# Side-chain changes in a minibinder against a cupin domain

The starting design is a 63-residue minibinder whose N-terminal loop and two helices meet a cupin type-2 domain-containing protein. All structures and outcomes here are computed rather than measured, with each change in binding reflecting how a structure prediction model judges the variant's interface.

Target sequence: MSSSTSINADGVSEPFAAESVPLEAFSQGERFGSSFRHLSNFAGGDHVGVALEELAPGKESNPSHYHMLEEEHAYILEGALTLRLGARAYVMKAGDYVCFPAGQKVGHSLFNHTNEPCRYLIIGERDSNDVIVYPDSGRVSVRLTGEGYRKAATMDYWEGIDTTAAGTATPAAHPQE

Starting binder: MMRFRLTRAQELFNEVRRRLFERFRYERETEEGDREFRRLMEEAIELVKEDRADDLARLLRRV

Modelled complex:
């Protein structure tokens, strides 16, 4: 299979076998990695992402994280894995499902604790205004700017602003002013 | 999540597809209009297959 899309000459997205979609993989150190097929992208979808993902034994798919705007879902098709959800852990196996609602400030991550591959659908909204928080590292990613920041204590609006002097209508006159 | 990011070519392809439906909405009732729609759609399909984002951007400006 060599097609990069399921859209035909009439502009219509046709059904396809998942095996028609290119397999991609990523790896970061020994701890993280997965392989996946971008089903929704192949289909011309750009509001909701759907990928068929496989997580090898001993691997984690992502650092623990949560989204402020993008809702996420996982449905296990084959095998089993451990879902970390805050301080809790759950074993999920074929037929099990979880939703990570937007604004649920509890980090989630997937770890294949078994000795067999785990395959699942991973589904998520796409929202360019999203903010993603990674409790383990303290990273806050702002999707709109593409930048990541260290999470810090919150600040009041006026914190750090000198409010004790009245402004002037014009800059202080430095030349003859 | 990085897994759901579209490539620039995929974004432009989706835009071309939407623009083609809009531009040719009524012209597709004729054989000539429908043939032209399919020709442009096939061009876009080949370009996204080859990850040709700059060519898709050029196509988008033409449609």
């Amino acid at each position: 299979m060599s097609s990069s899309t399921s859209i035909n000459a009439d502009g219509v997205s046709e059904p396809f076998a998942a095996e028609s979609v290119p397999l991609e993989a990523f790896s970061q150190g020994e701890r993280f990695g997965s392989s996946f097929r971008h089903l929704s992208n192949f289909a011309g979808g750009d509001h909701v992402g759907v990928a068929l993902e496989e997580l090898a034994p001993g691997k984690e798919s992502n650092p623990s994280h949560y989204h402020m705007l993008e809702e996420e879902h996982a449905y296990i098709l084959e095998g089993a894995l451990t879902l970390r959800l805050g301080a809790r852990a759950y074993v999920m196996k074929a037929g099990d499902y979880v939703c990570f609602p937007a604004g649920q400030k509890v980090g989630h991550s997937l770890f294949n604790h078994t000795n067999e591959p785990c395959r699942y659908l991973i589904i998520g909204e796409r929202d360019s205004n999203d903010v993603i928080v990674y409790p383990d590292s303290g990273r806050v990613s702002v999707r709109l700017t593409g930048e990541g920041y260290r999470k810090a204590a919150t600040m009041d609006y006026w914190e750090g602003i000198d409010t004790t002097a009245a402004g002037t209508a014009t800059p202080a006159a430095h030349p003859q002013e | 999540m990085m897994r759901f990011r579209l490539t620039r070519a995929q974004e432009l392809f989706n835009e071309v597809r939407r623009r083609l439906f809009e531009r040719f909405r009524y012209e597709r009732e004729t054989e000539e209009g429908d043939r032209e729609f399919r020709r442009l759609m096939e061009e876009a399909i080949e370009l996204v297959k080859e990850d040709r984002a700059d060519d898709l951007a050029r196509l988008l400006r033409r449609v």

The binder's loop lies against the target's strands, where binder R3 forms a salt bridge with target E53. Helix 1 passes the target loop containing D46, and both helices contact the target's N-terminal segment, from S4 to G11. Each variant is built on and compared with the reference, the best design up to that point, which is initially the starting design.

## 1. Positions 4 and 6

The first variant changes F to M at position 4 and L to V at position 6, both in the binder's loop. F4 rests on target G49, V50 and I122 to G124, while L6 touches target N41, D46 and R126. Should the binder carry both mutations, its affinity is predicted to fall, so the reference stands.

M4 no longer reaches target V50 or G124, and V6 loses target N41. Both replacements probably fill their sites less completely, although their effects cannot be separated.

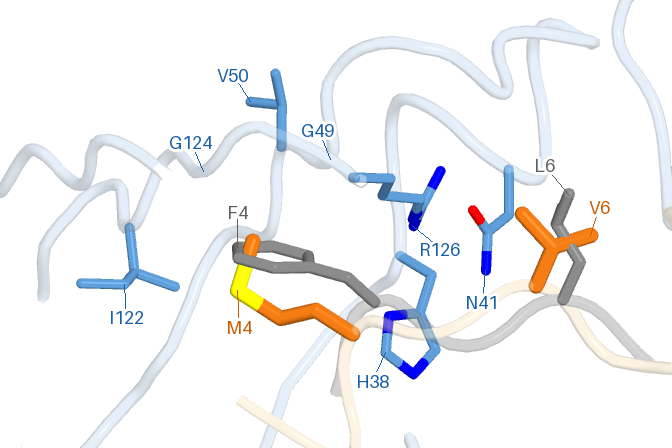
F to M at position 4 and L to V at position 6 near target N41, G49, I122 and R126, with old side chains in gray, new ones in orange and target residues in blue. Dashes in these pictures mark polar contacts in a single prediction; the description keeps to bonds found in a majority of the models.

## 2. Position 49

This variant changes K to D at position 49 in helix 2, where the lysine lies against target S4 and hydrogen-bonds to it through its backbone. When the mutation is applied, the modelled interaction strengthens, and the variant becomes the reference.

D49 forms hydrogen bonds with target S2 and the backbone of S4, and binder F13 gains contact with target T5. A short carboxylate plausibly suits the hydroxyl and amide donors of this serine-rich stretch better than a long amine does.

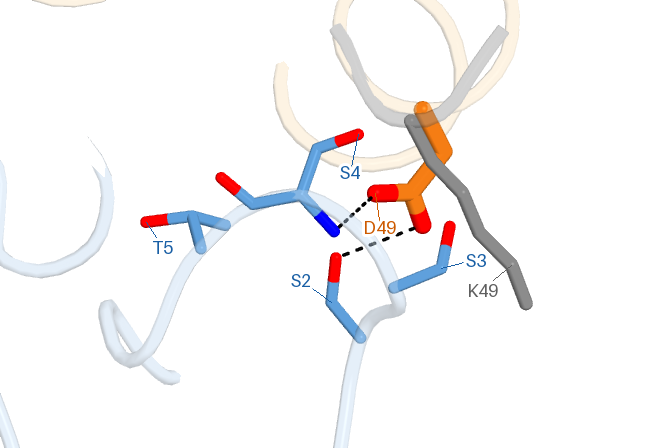
K to D at position 49, beside target S2 to T5.

## 3. Positions 1 and 2

At the binder's N-terminus, the mutations are M to N at position 1 and M to R at position 2. M1 touches target N62, whereas M2 has no consistent partner. The variant shows improved predicted binding, and both mutations are carried forward.

The new contacts explain little: N1 only grazes target N62, Y134 and R143, and R2 brushes target H38. Binder R3 gains packing on target I122 but loses a hydrogen bond to the backbone of target S61. Neither mutation can be credited alone.

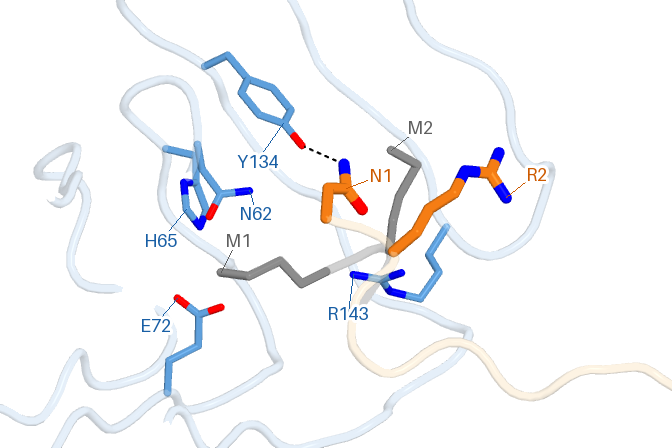
M to N at position 1 and M to R at position 2, with target N62, Y134 and R143.

## 4. Position 49

The next mutation is D to P at position 49, replacing the aspartate that hydrogen-bonds to target S2 and S4. According to the prediction, it makes the binder worse at holding the target, and D49 stays.

P49 merely rests against target S4. Proline has no polar side chain to engage the serines and may also distort helix 2, either of which could account for the loss.

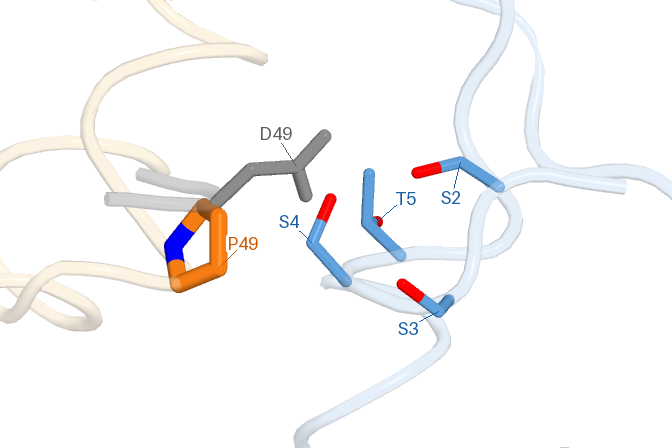
D to P at position 49, alongside target S2 to T5.

## 5. Positions 38 and 48

This variant combines R to K at position 38 with V to L at position 48, both in helix 2. In the reference, R38 lies on target A9 and V48 only skims target S4 and T5. The computed verdict is a gain, and the pair enters the reference.

K38 keeps the A9 contact and forms a salt bridge with target D10, as arginine does in the starting design. L48 now packs against target S4 and T5, presumably because leucine extends farther than valine. This comparison alone cannot apportion the benefit.

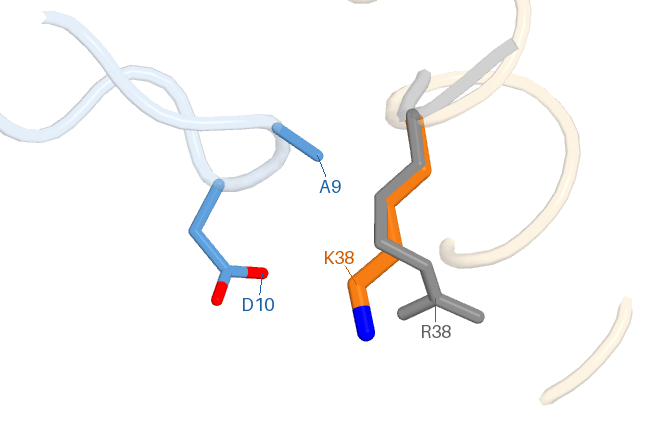
R to K at position 38, next to target A9 and D10.

## 6. Position 6

Here the mutation is L to P at position 6, where the leucine contacts target N41, D46 and R126. With proline in its place, affinity is expected to drop, so the reference is unchanged.

P6 touches only target R126. The backbone hydrogen bond from binder R5 to target N41 disappears, as does the bond between binder N14 and target D46, although binder Q10 gains one to the N41 backbone. Proline likely covers too little surface and constrains the loop.

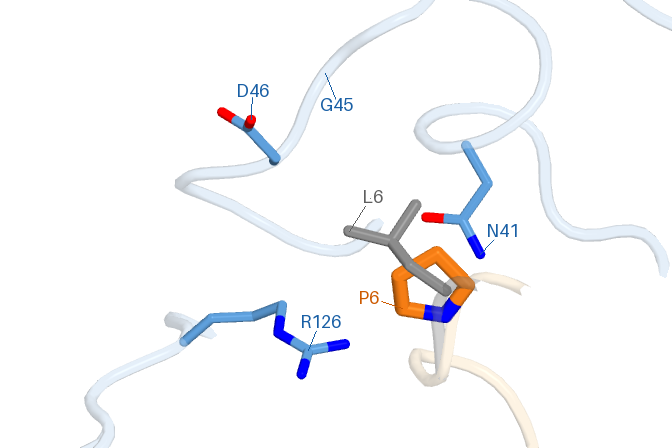
L to P at position 6, among target N41, D46 and R126.

## 7. Positions 17 and 48

The mutations are R to K at position 17 in helix 1 and L to Q at position 48. R17 lies against target I7 and hydrogen-bonds to the backbone of target G11, while L48 covers target S4 and T5. Applied together, they should weaken the predicted interaction, and neither is kept.

K17 retains I7 but loses the G11 bond. Q48 gains a hydrogen bond to S4 but gives up T5. Either lost contact could be responsible.

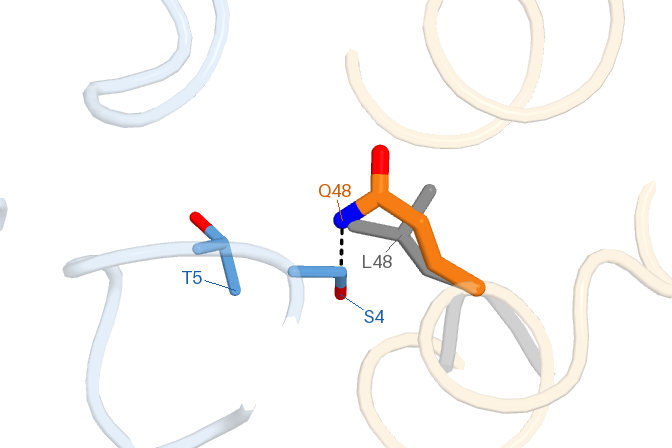
L to Q at position 48, beside target S4 and T5.

## 8. Position 37

This variant changes F to N at position 37 in helix 2, whose ring lies across target D10 and G11. It shows reduced binding in the model, and F37 is retained.

N37 makes no lasting contact with the target, and binder R28 loses both its salt bridge and its hydrogen bond to target D10. The ring therefore appears to hold this part of the target where its other partners can reach it.

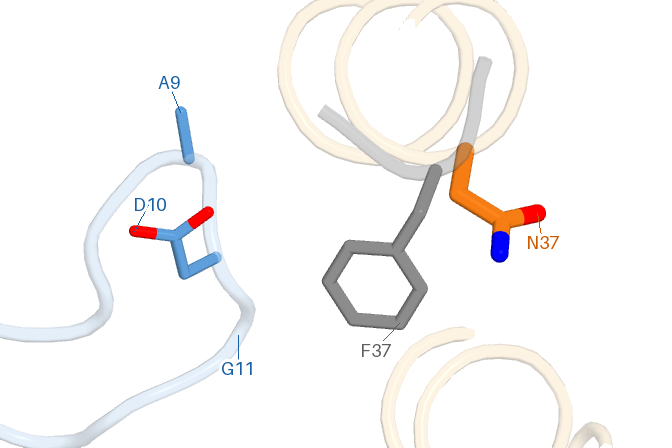
F to N at position 37, with target A9, D10 and G11.

## 9. Position 48

The mutation L to E at position 48 places a charge where leucine meets target S4 and T5. The prediction is that the binder becomes worse at holding the target, so L48 remains.

E48 hydrogen-bonds to target S4, but the leucine's packing is gone, and binder I45 also loses target T5. As with glutamine, a polar bond seems a poor substitute for nonpolar contact with the threonine.

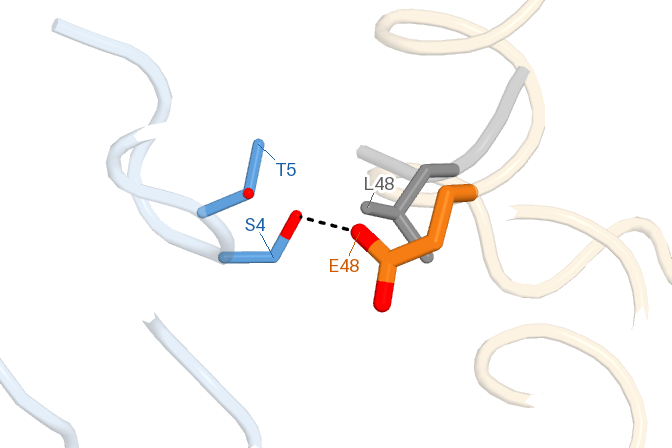
L to E at position 48, near target S4 and T5.

## 10. Positions 6 and 17

This variant pairs L to T at position 6 with R to P at position 17. The leucine sits among target N41, D46 and R126, and the arginine engages target I7 and G11. The modelled result is a large loss, and both mutations are discarded.

T6 trades packing for hydrogen bonds to target N41 and R126. P17 keeps I7 but loses the G11 bond, and binder N14, R28 and F37 each lose an interaction. Proline within helix 1 may disturb the whole binding face, although threonine could share the responsibility.

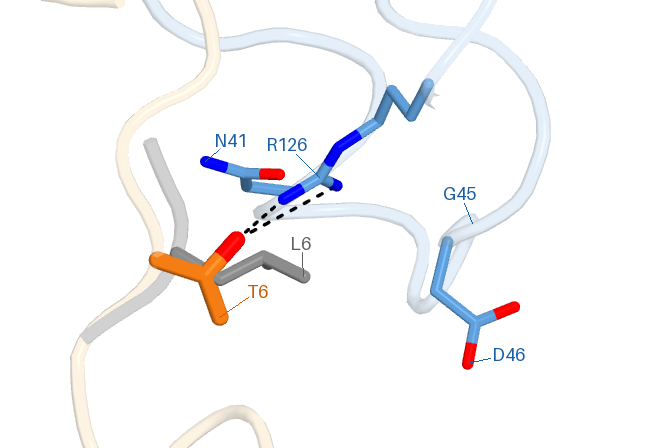
L to T at position 6, with target N41, D46 and R126.

## 11. Position 18

The mutation is R to K at position 18 in helix 1, where arginine forms a salt bridge with target D46. With this change, predicted affinity holds roughly steady, and the reference keeps R18.

K18 preserves the salt bridge, suggesting that either positive side chain serves. Binder N14 loses its hydrogen bond to target D46 without evident cost.

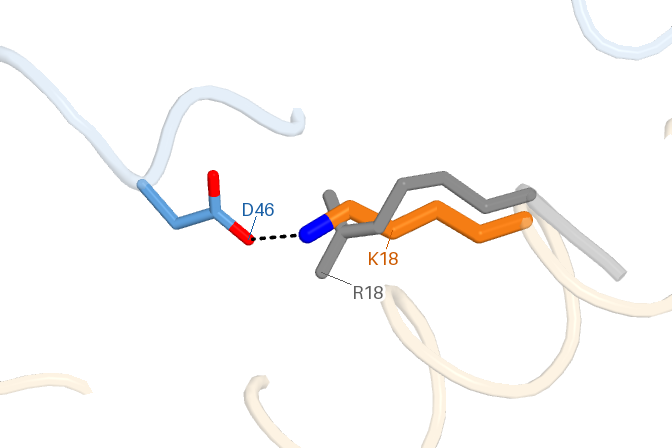
R to K at position 18, opposite target D46.

## 12. Positions 10 and 21

Both mutations lie in helix 1: Q to E at position 10 and F to L at position 21. Q10 grazes target N41, and F21 rests on target G11. When they are applied, the computed interaction persists essentially unchanged, and neither is adopted.

E10 remains marginal, L21 only brushes target D10 and G11, and binder F37 loses its G11 contact. Close packing on this glycine appears dispensable.

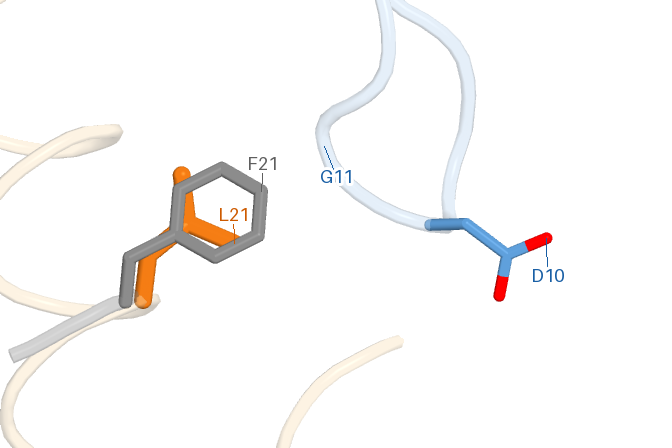
F to L at position 21, near target D10 and G11.

## 13. Positions 4 and 17

This variant changes F to M at position 4 and R to M at position 17. F4 occupies the patch around target V50 and I122, and R17 contacts target I7 and G11. Predicted binding is sharply reduced, and the reference stands.

The model cannot place this binder reliably, so no new contacts can be described. Weakening two separate attachment points at once is a plausible cause, but remains conjecture.

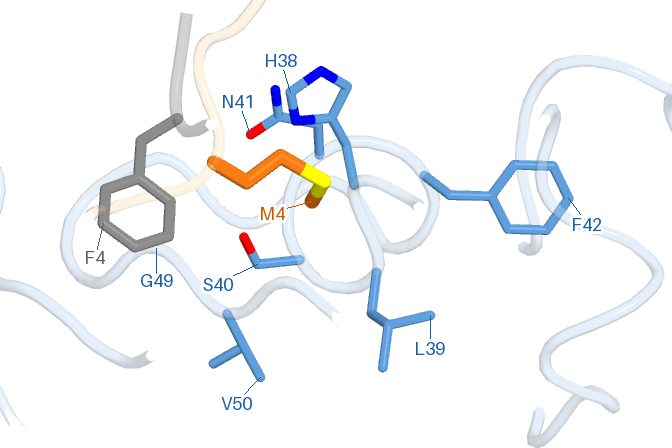
F to M at position 4, with the variant laid onto the earlier design's pose near target N41, G49 and V50.

## 14. Positions 4 and 49

The mutations are F to Y at position 4, on the target's strands, and D to N at position 49, where aspartate bonds to target S2 and S4. According to the prediction, the binder holds the target less well, and neither is carried forward.

Y4 keeps the ring's packing and adds hydrogen bonds, including to the backbone of target I122 to G124. N49 keeps only the bond to the S4 backbone. The loss may reflect weaker bonding to the serines, the cost of burying a hydroxyl, or both.

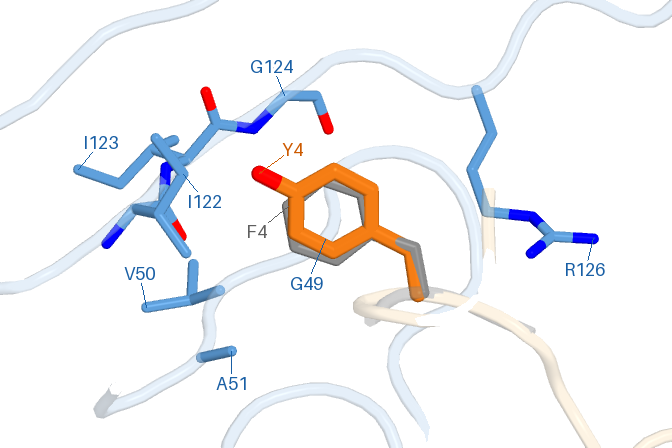
F to Y at position 4, against target G49, V50 and I122 to G124.

## 15. Position 5

Here the mutation is R to Q at position 5, a loop residue whose backbone hydrogen-bonds to target N41. The computed verdict is neutral, and R5 stays.

Q5 makes the same bond, which probably explains the tolerance, since the interaction does not use the side chain.

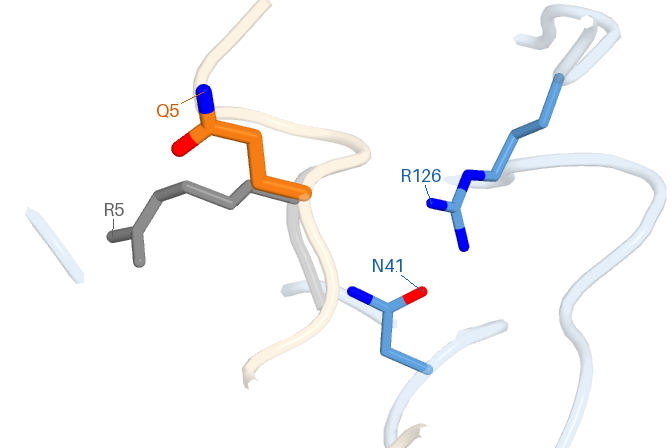
R to Q at position 5, with target N41 and R126.

## 16. Positions 21 and 38

This variant combines F to L at position 21, beside target G11, with K to R at position 38, which touches target A9 and pairs with target D10. Should the binder carry both, its affinity is expected to stay about the same, so the reference is unchanged.

L21 again makes only glancing contact, and R38 keeps both of the lysine's interactions. This suggests that the gain in variant 5 comes mainly from L48, although the accompanying mutation leaves some doubt.

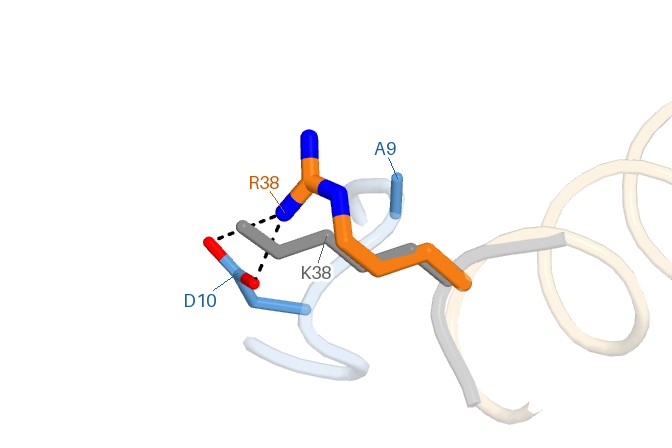
K to R at position 38, beside target A9 and D10.

## The resulting design and what the target favors

The best design is variant 5, which carries N1, R2, K38, L48 and D49. Its interface is confidently modelled, and its predicted binding is far better than that of the starting design.

Final binder: NRRFRLTRAQELFNEVRRRLFERFRYERETEEGDREFKRLMEEAIELLDEDRADDLARLLRRV

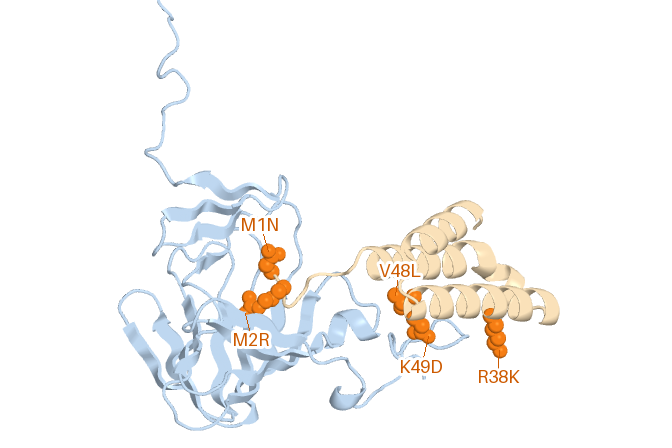
The final complex, with the target in pale blue, the binder in pale orange and side chains that differ from the start as orange spheres.

Along the target's strands, the predictions favor keeping binder F4 on the patch around V50 and I122, although this position is never varied alone, and a full-sized nonpolar side chain at position 6. Binder R3, which is untested, pairs with target E53. In the final model, binder R2 also packs on target F26 and F36 and hydrogen-bonds to target S34 and S61, contacts not evident when it is first introduced.

Along the target's N-terminal segment, they favor an aromatic ring at binder position 37 against D10, leucine at 48 against S4 and T5, and aspartate at 49 for the serines. Arginine at 17 is best retained, since every variant replacing it fares worse, albeit always with a second mutation. Either lysine or arginine appears to serve at 18 and 38, opposite target D46 and D10, while positions 5, 10 and 21 tolerate the substitutions tried.

The predictions disfavor proline at the interface positions tested, smaller side chains at 6 and 37, and polar ones at 48. At this target, a new hydrogen bond is not expected to compensate reliably for lost packing.